A nanobody against a Megasphaera relaxase domain

A glutamate sits just after a tyrosine and a lysine in one of the target's loops, a negative charge at a site that also includes a leucine-rich strand and the start of a helix. The target is a relaxase/mobilisation nuclease domain-containing protein from Megasphaera, possibly just one domain of it, and the binder is a 113-residue nanobody. Nobody has measured binding here; every structure and outcome comes from computer prediction.

Target sequence: MSILKFVDRTPKTISQMYTYLTDPEKTDIGGIFGIGINPRMAVEEMNFAQLVYYRDKLEHPYIQIIFSFDKNLVLSLATLRKICMEIGYVLMPDERQVLGTIHYKETNHIHCHYILNYVGIQGNLYRQKYSVKYYKGKRLIT

Starting nanobody: EVQLVESGGGVVQPGGSLRLSCVASRIIFSTSSMAWYRQTPGNQRDWLATILSNGSIVYADSVKGRFTVSRDNAKNTVYLQMNSLRPEDTALYYCRDNNRAYWGQGTLVTVSS

In silico complex, binder last:
């Protein structure tokens, strides 16, 4: 069964998290994607969105969601990225910027980290609208 | 001490095939995620594929459809079947035990006419 984890209290800045998650031993450009952002400019774009809505001093500037695959998959990286992007659209509670990083190289299991900007596209703050049980009930892509 | 030993490398013409093997000694191989990499002189190792202990496989886009990874847990062996080889596939090929962070010594593949 796939594992879904919500982590909404992190000590790292968006910049520190980006560096941590884009480790070339775990991923590369083919495993990194954005929703509503250019993934190569994710730190700048997410920080700018917070600044525009006067939310640049948030204690918790993002939420991390981790989706872990546990089924037998045989696929290319391009296909895995498409699946992870579709999952990203299911996981966001409303329209907001998301950075996705797929860990598939030096790892014990395939998983994707989703960094959701705490500030949504319309300036609203993140609120988890659905329980983890609800998302698991939607039968996320296997 | 755990050792990973790659074999099966050699010289082959473009369009040819080779099967690489990686044999692990003295470990519980069935619980490990294994990977294949390759390296050309002056470059970092390139990831090719990961095969997880649960049988899931992810391929680099550059080799999907040409390379196939498999494992035989009874023999503590992981395989890389390489078909439709091209000159750019010339490299030193390594296997890695991701759980233990162990690398093999590498086996050389040369694709040349």
């Amino acid at each position: 069964m796939s594992i879904l984890k919500f982590v909404d209290r992190t000590p790292k800045t968006i910049s520190q998290m980006y560096t941590y998650l884009t480790d070339p031993e775990k991923t590369d450009i083919g495993g990194i994607f954005g929703i509503g952002i250019n993934p190569r400019m994710a730190v700048e774009e997410m920080n700018f969105a917070q600044l525009v809505y006067y939310r640049d001093k948030l204690e918790h500037p993002y939420i991390q969601i981790i989706f872990s695959f546990d089924k037998n998959l045989v696929l290319s990286l391009a296909t895995l990225r498409k699946i992870c992007m579709e999952i990203g659209y299911v996981l966001m509670p409303d329209e907001r910027q998301v950075l996705g990083t797929i860990h598939y190289k030096e790892t014990n299991h395939i998983h994707c980290h989703y960094i959701l900007n705490y500030v949504g596209i319309q300036g609203n703050l993140y609120r988890q609208k659905y329980s983890v049980k609800y998302y698991k009930g939607k039968r996320l892509i296997t | 001490e755990v050792q990973l030993v790659e074999s099966g490398g050699g010289v082959v013409q473009p369009g040819g095939s080779l099967r690489l093997s990686c044999v692990a000694s003295r470990i519980i191989f069935s619980t490990s995620s294994m990977a294949w990499y390759r390296q050309t002189p002056g470059n970092q190792r390139d990831w090719l594929a990961t095969i997880l202990s649960n049988g899931s496989i992810v391929y680099a886009d550059s080799v999907k459809g040409r390379f196939t990874v498999s494992r035989d847990n009874a023999k503590n062996t992981v395989y890389l079947q390489m078909n439709s080889l091209r000159p750019e596939d010339t490299a030193l090929y390594y296997c890695r035990d991701n759980n233990r962070a162990y690398w093999g010594q590498g086996t050389l593949v040369t694709v040349s006419s």

Numbering is sequential along each chain, not an antibody scheme. That glutamate is the target's E106, initially paired with R96 in the binder's CDR3. In CDR2, the binder's I57 and Y59 form backbone hydrogen bonds along the target's L73, L75 and L77, while L52 and V58 meet its I110. Substitutions are always in the binder, and each candidate builds on the best design so far.

The first candidate changes L to V at position 52 and S to A at position 56, both in CDR2. We would expect weaker binding than for the starting design. The shorter valine keeps the target's I110 but loses H109, and alanine gives up serine's hydrogen bonds to the target backbone at K71 and L73. Either loss could matter, and neither substitution is kept.

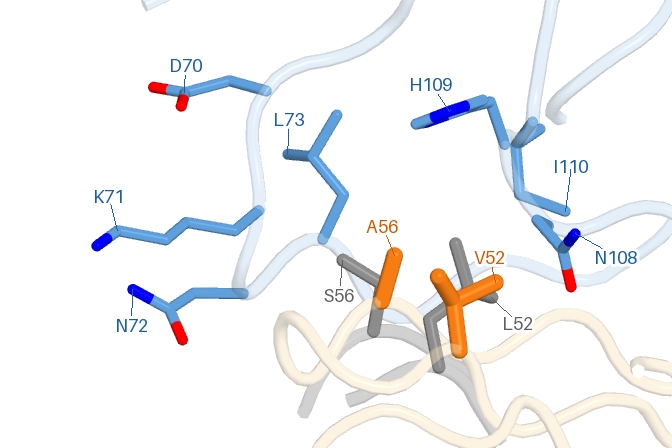
L to V at 52 and S to A at 56 near the target's K71, L73, H109 and I110, with old side chains gray, new ones orange and target residues blue. Dashes in these pictures mark polar contacts in a single prediction; a bond that most other predictions lack is treated as absent in the text.

Next come S to T at position 56 and R to G at position 96. The modelled complex appears far less stable, and the binder cannot be placed reliably. Threonine retains a hydroxyl, whereas glycine removes the side chain that paired with the target's E106, making the lost charge the likelier cause.

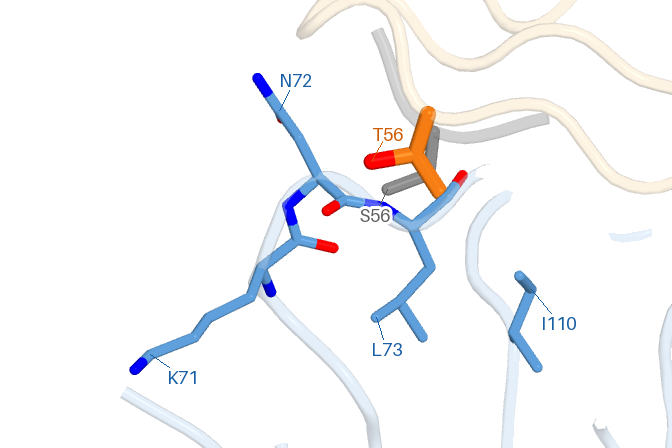
S to T at 56, laid onto the earlier pose, beside the target's K71, N72 and L73.

With L to I at position 52 and N to S at position 99, the prediction comes out better. Isoleucine, branched nearer the backbone, keeps the target's I110 and trades H109 for N108. In CDR3, serine hydrogen-bonds to that same N108, which asparagine only grazed. Either may help, and both enter the best design so far.

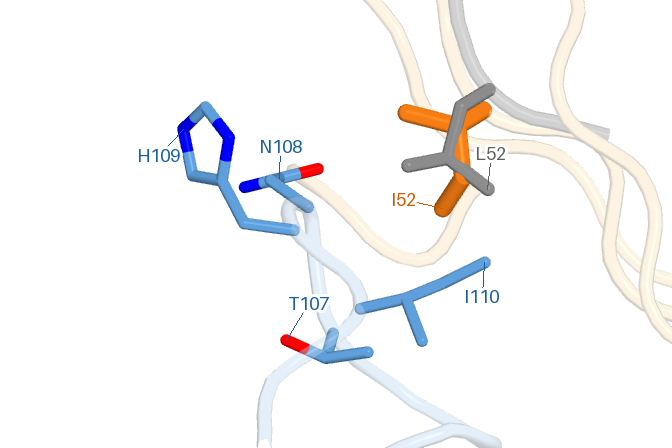
L to I at 52 beside the target's N108, H109 and I110.

The following candidate changes G to R at position 55 and N to G at position 98. Its predicted interaction gains strength. R55 forms a backbone-to-backbone hydrogen bond with the target's L73, perhaps extending the strand pairing, while G98 loses the bond to the target's K105 backbone. Elsewhere, the binder's R96 gains a salt bridge to the target's E25, and S33 replaces S99 in bonding to N108. Both substitutions carry forward.

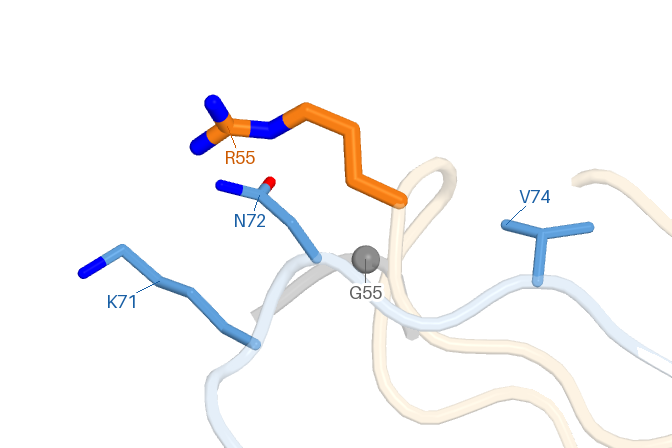
G to R at 55 near the target's K71, N72 and V74.

For R to T at position 55 with S to T at position 56, the model leaves affinity about where it was. T55 keeps the backbone bond to the target's L73 and adds a hydrogen bond to N72, while T56 loosens its hold on K71. These may offset each other, and since a backbone bond needs no particular side chain, arginine looks replaceable. The best design so far is unchanged.

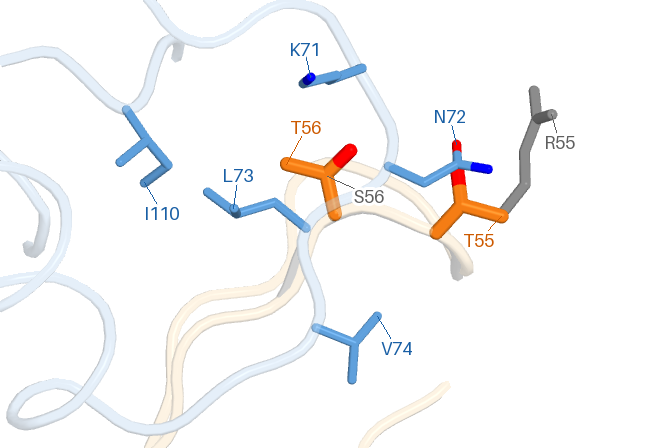
R to T at 55 and S to T at 56 beside the target's K71, N72 and L73.

Another candidate combines S to A at position 53, V to I at position 58 and R to H at position 96. The predicted effect is a large reduction in binding. Position 53 makes little contact either way, and I58 trades the target's L75 for Y104. Histidine, shorter and mostly uncharged, loses the salt bridges to the target's E25 and E106, plausibly the main cost.

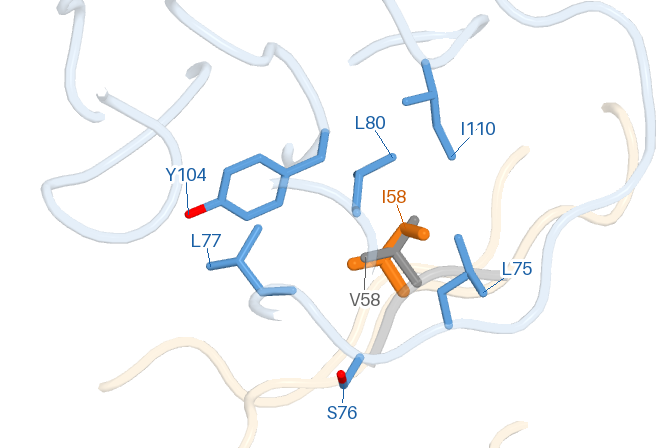
V to I at 58 among the target's L75, L77, L80, Y104 and I110.

For I to L at position 52 with S to P at position 56, we would expect much weaker binding. No trustworthy arrangement emerges to inspect. Proline lacks a backbone NH and could disturb the turn beside the target's K71, while leucine may fit differently against N108 and I110.

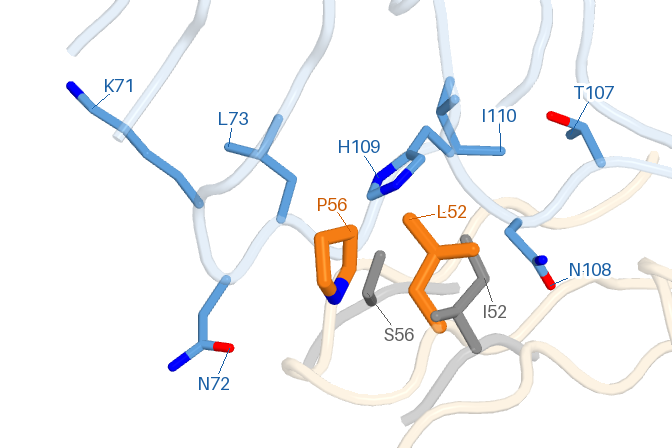
I to L at 52 and S to P at 56 near the target's K71, L73, N108 and I110.

Carrying S to N at position 56, R to K at position 96 and G to N at position 98, the modelled complex appears more stable. N56 still touches the target's K71 and now hydrogen-bonds to the L73 backbone. Lysine preserves both salt bridges, and the restored N98 again bonds to the target's K105 backbone. The binder's S99 also recovers N108 as S33 loses its bonds there. The substitutions cannot be credited separately, and all three join the best design so far.

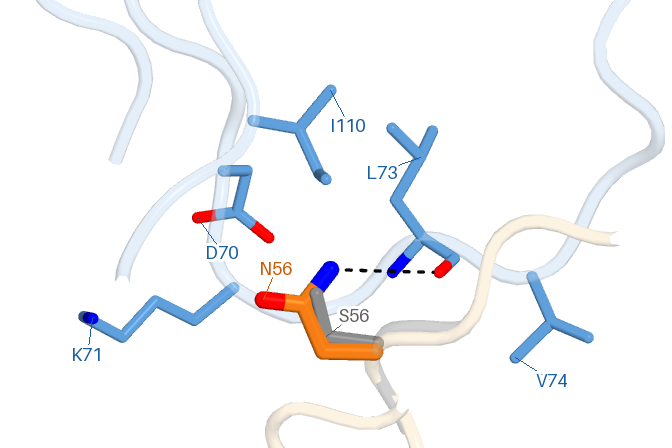
S to N at 56 beside the target's D70, K71 and L73.

With I to L at position 52 and N to I at position 56, the prediction is far worse. The model finds no dependable way to seat the binder. Isoleucine's side chain cannot replace asparagine's hydrogen bond to the target's L73, and leucine at 52 may add to the cost.

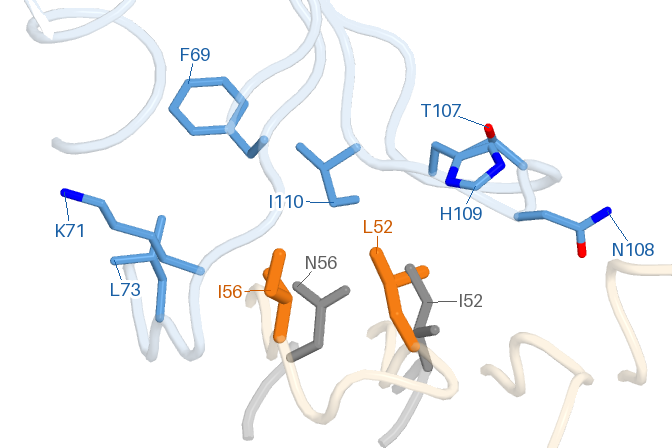
I to L at 52 and N to I at 56 near the target's K71, L73, H109 and I110.

Changing N to Q at position 56 and N to R at position 98 makes the predicted interaction lose strength. The longer glutamine bonds to the target backbone at F69 and I110 instead of L73. Arginine loses the bond to the target's K105 and brings a positive charge near its K26, while the binder's K96 loses E25. Repulsion may contribute.

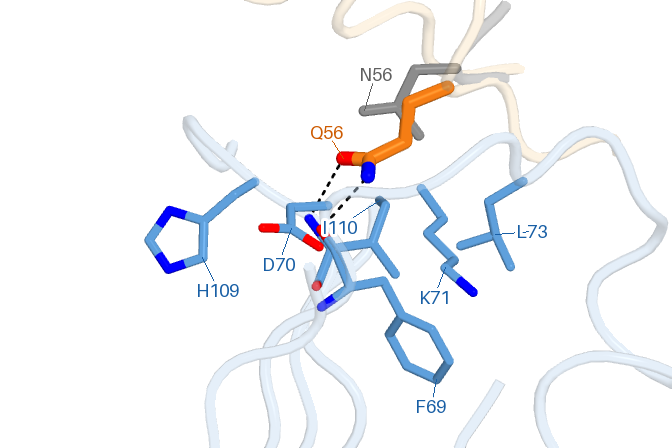
N to Q at 56 among the target's F69, L73 and I110.

The model suggests that I to H at position 52 with V to I at position 58 leaves affinity much lower. Yet histidine adds hydrogen bonds to the target backbone at Y104 and T107, and I58 adds contact with Y104. The binder's T50 loses its own bond to Y104, so crowding is possible, but the contacts do not explain so large a drop.

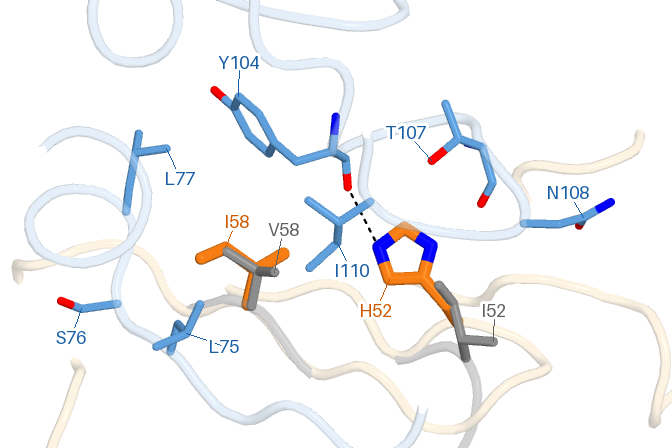
I to H at 52 and V to I at 58 around the target's L75, Y104, T107 and I110.

Now take S to G at position 33, N to M at position 56 and K to F at position 96. The computed effect is a large reduction in binding, with the binder's placement uncertain. These remove, respectively, the CDR1 hydroxyl near the target's T107, the amide near L73 and the charge between E25 and E106. Any could be responsible.

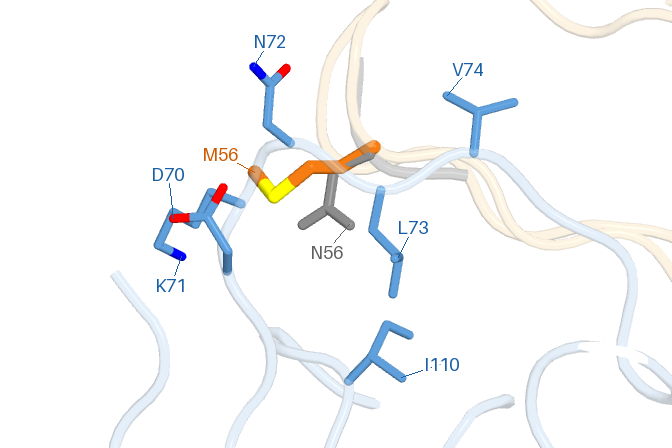
N to M at 56, laid onto the earlier pose, near the target's K71, L73 and I110.

For R to K at position 55 with N to P at position 56, we would expect weaker binding. Both positions lose their hydrogen bonds to the target's L73. Lysine shifts toward the target's D70 and N72, proline rests against F69, L73 and I110, and the binder's V58 loses L75 and L77. The turn seems to shift at the expense of the neighbouring strand contacts.

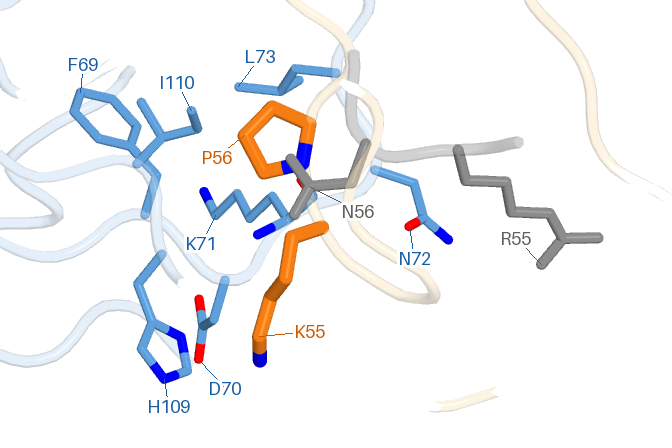
R to K at 55 and N to P at 56 near the target's F69, D70, N72 and L73.

Carrying S to T at position 33, T to V at position 50 and R to F at position 55, the modelled complex appears far less stable. T33 keeps its bond to the target's T107, and F55 keeps the backbone pairing with L73. Valine matches threonine's shape but lacks its hydroxyl, and the bonds to the target backbone at Y104 and K105 vanish. That is a plausible cause, though the binder's N56 also loses its bond to L73.

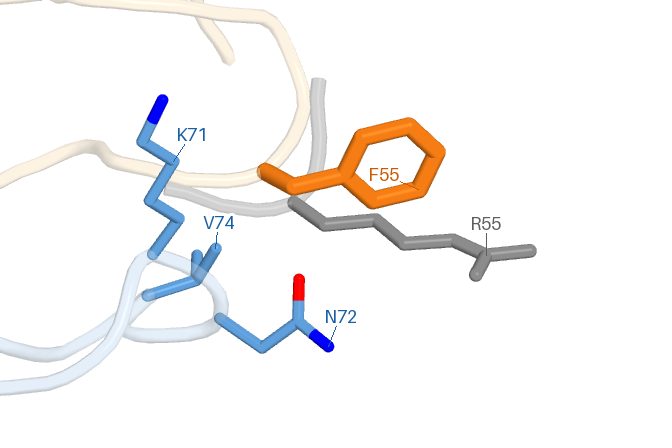
R to F at 55 near the target's K71, N72 and V74.

With I to V at position 52, V to N at position 58 and N to Y at position 98, the prediction is far worse. The binding arrangement is unresolved. V58 had nestled among the target's L75, L77, L80 and I110, a greasy patch likely to suit asparagine poorly. Less bulk at 52 and a large ring at 98 could also hurt.

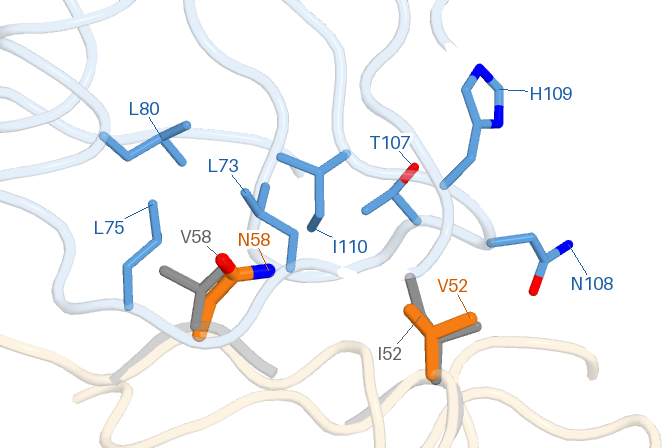
I to V at 52 and V to N at 58, laid onto the earlier pose, near the target's L75, L80 and I110.

Changing N to I at position 56 and A to D at position 101 makes the predicted interaction lose strength. I56 touches the target's D70 but has no bond to L73. In CDR3, aspartate puts a negative charge near the target's E106, which alanine only brushed. The drop is smaller than when I56 accompanied L52, hinting that the leucine was costly there.

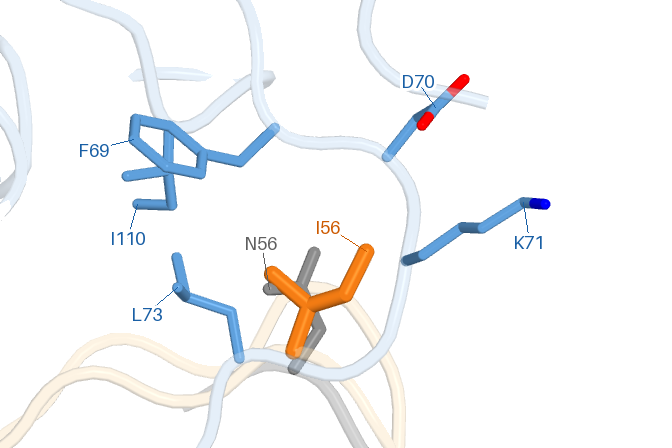
N to I at 56 beside the target's D70, K71 and L73.

The model suggests that K to Y at position 96 with N to D at position 98 leaves affinity much lower. It settles on no credible complex. Removing a positive charge and adding a negative one beside the target's E106 probably turns attraction into repulsion.

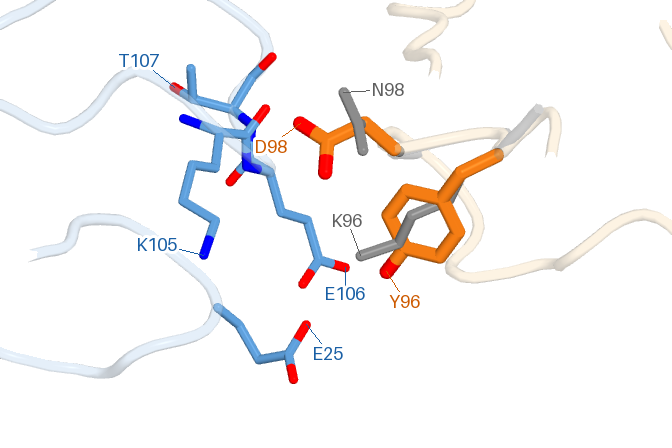
K to Y at 96 and N to D at 98, laid onto the earlier pose, near the target's E25, K105 and E106.

A further candidate has I to L at position 52, R to S at position 55 and K to Y at position 96. The computed effect is a large reduction in binding, again without a reliable placement. Tyrosine cannot form lysine's salt bridges to the target's E25 and E106, though the CDR2 substitutions may share the blame.

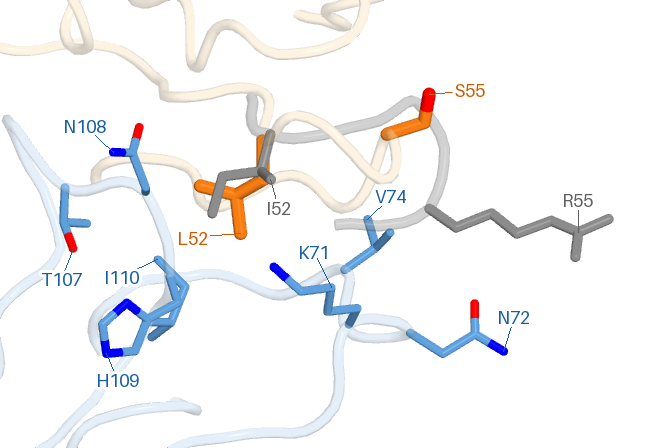
I to L at 52 and R to S at 55, laid onto the earlier pose, near the target's N72, N108 and I110.

The best design overall is the eighth candidate, which differs from the start at I52, R55, N56, K96 and S99. It is predicted to bind far better than the starting nanobody, with a confidently modelled interface.

Final nanobody: EVQLVESGGGVVQPGGSLRLSCVASRIIFSTSSMAWYRQTPGNQRDWLATIISNRNIVYADSVKGRFTVSRDNAKNTVYLQMNSLRPEDTALYYCKDNSRAYWGQGTLVTVSS

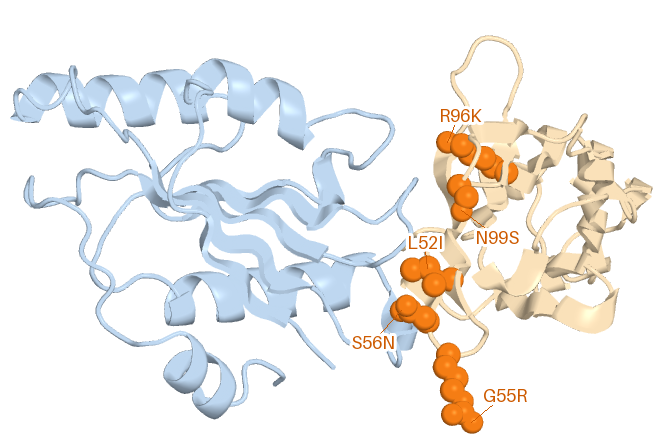
The final complex, with the target pale blue, the binder pale orange and side chains that differ from the start as orange spheres.

The predictions favor a binder that pairs its backbone with the target's L73 to L77 through positions 55, 57 and 59, and offers a long positive side chain, lysine or arginine, at 96 to the target's E25 and E106. They favor compact hydrophobic residues against the target's I110 and nearby leucines, namely isoleucine at 52 and valine at 58, flanked by the framework's W47. Small polar residues suit the remaining contacts: S33, T50, N98 and S99 along the target's Y104 to N108 loop, and N56 beside its L73. Position 55 appears more tolerant, provided its backbone bond survives.

The predictions disfavor losing the charge at 96, adding acids near the target's E106 or arginine near its K26, removing the hydroxyl at 50, and placing proline, a long side chain or a hydrophobic one at 56. Because every candidate changes several residues together, these preferences remain inferences.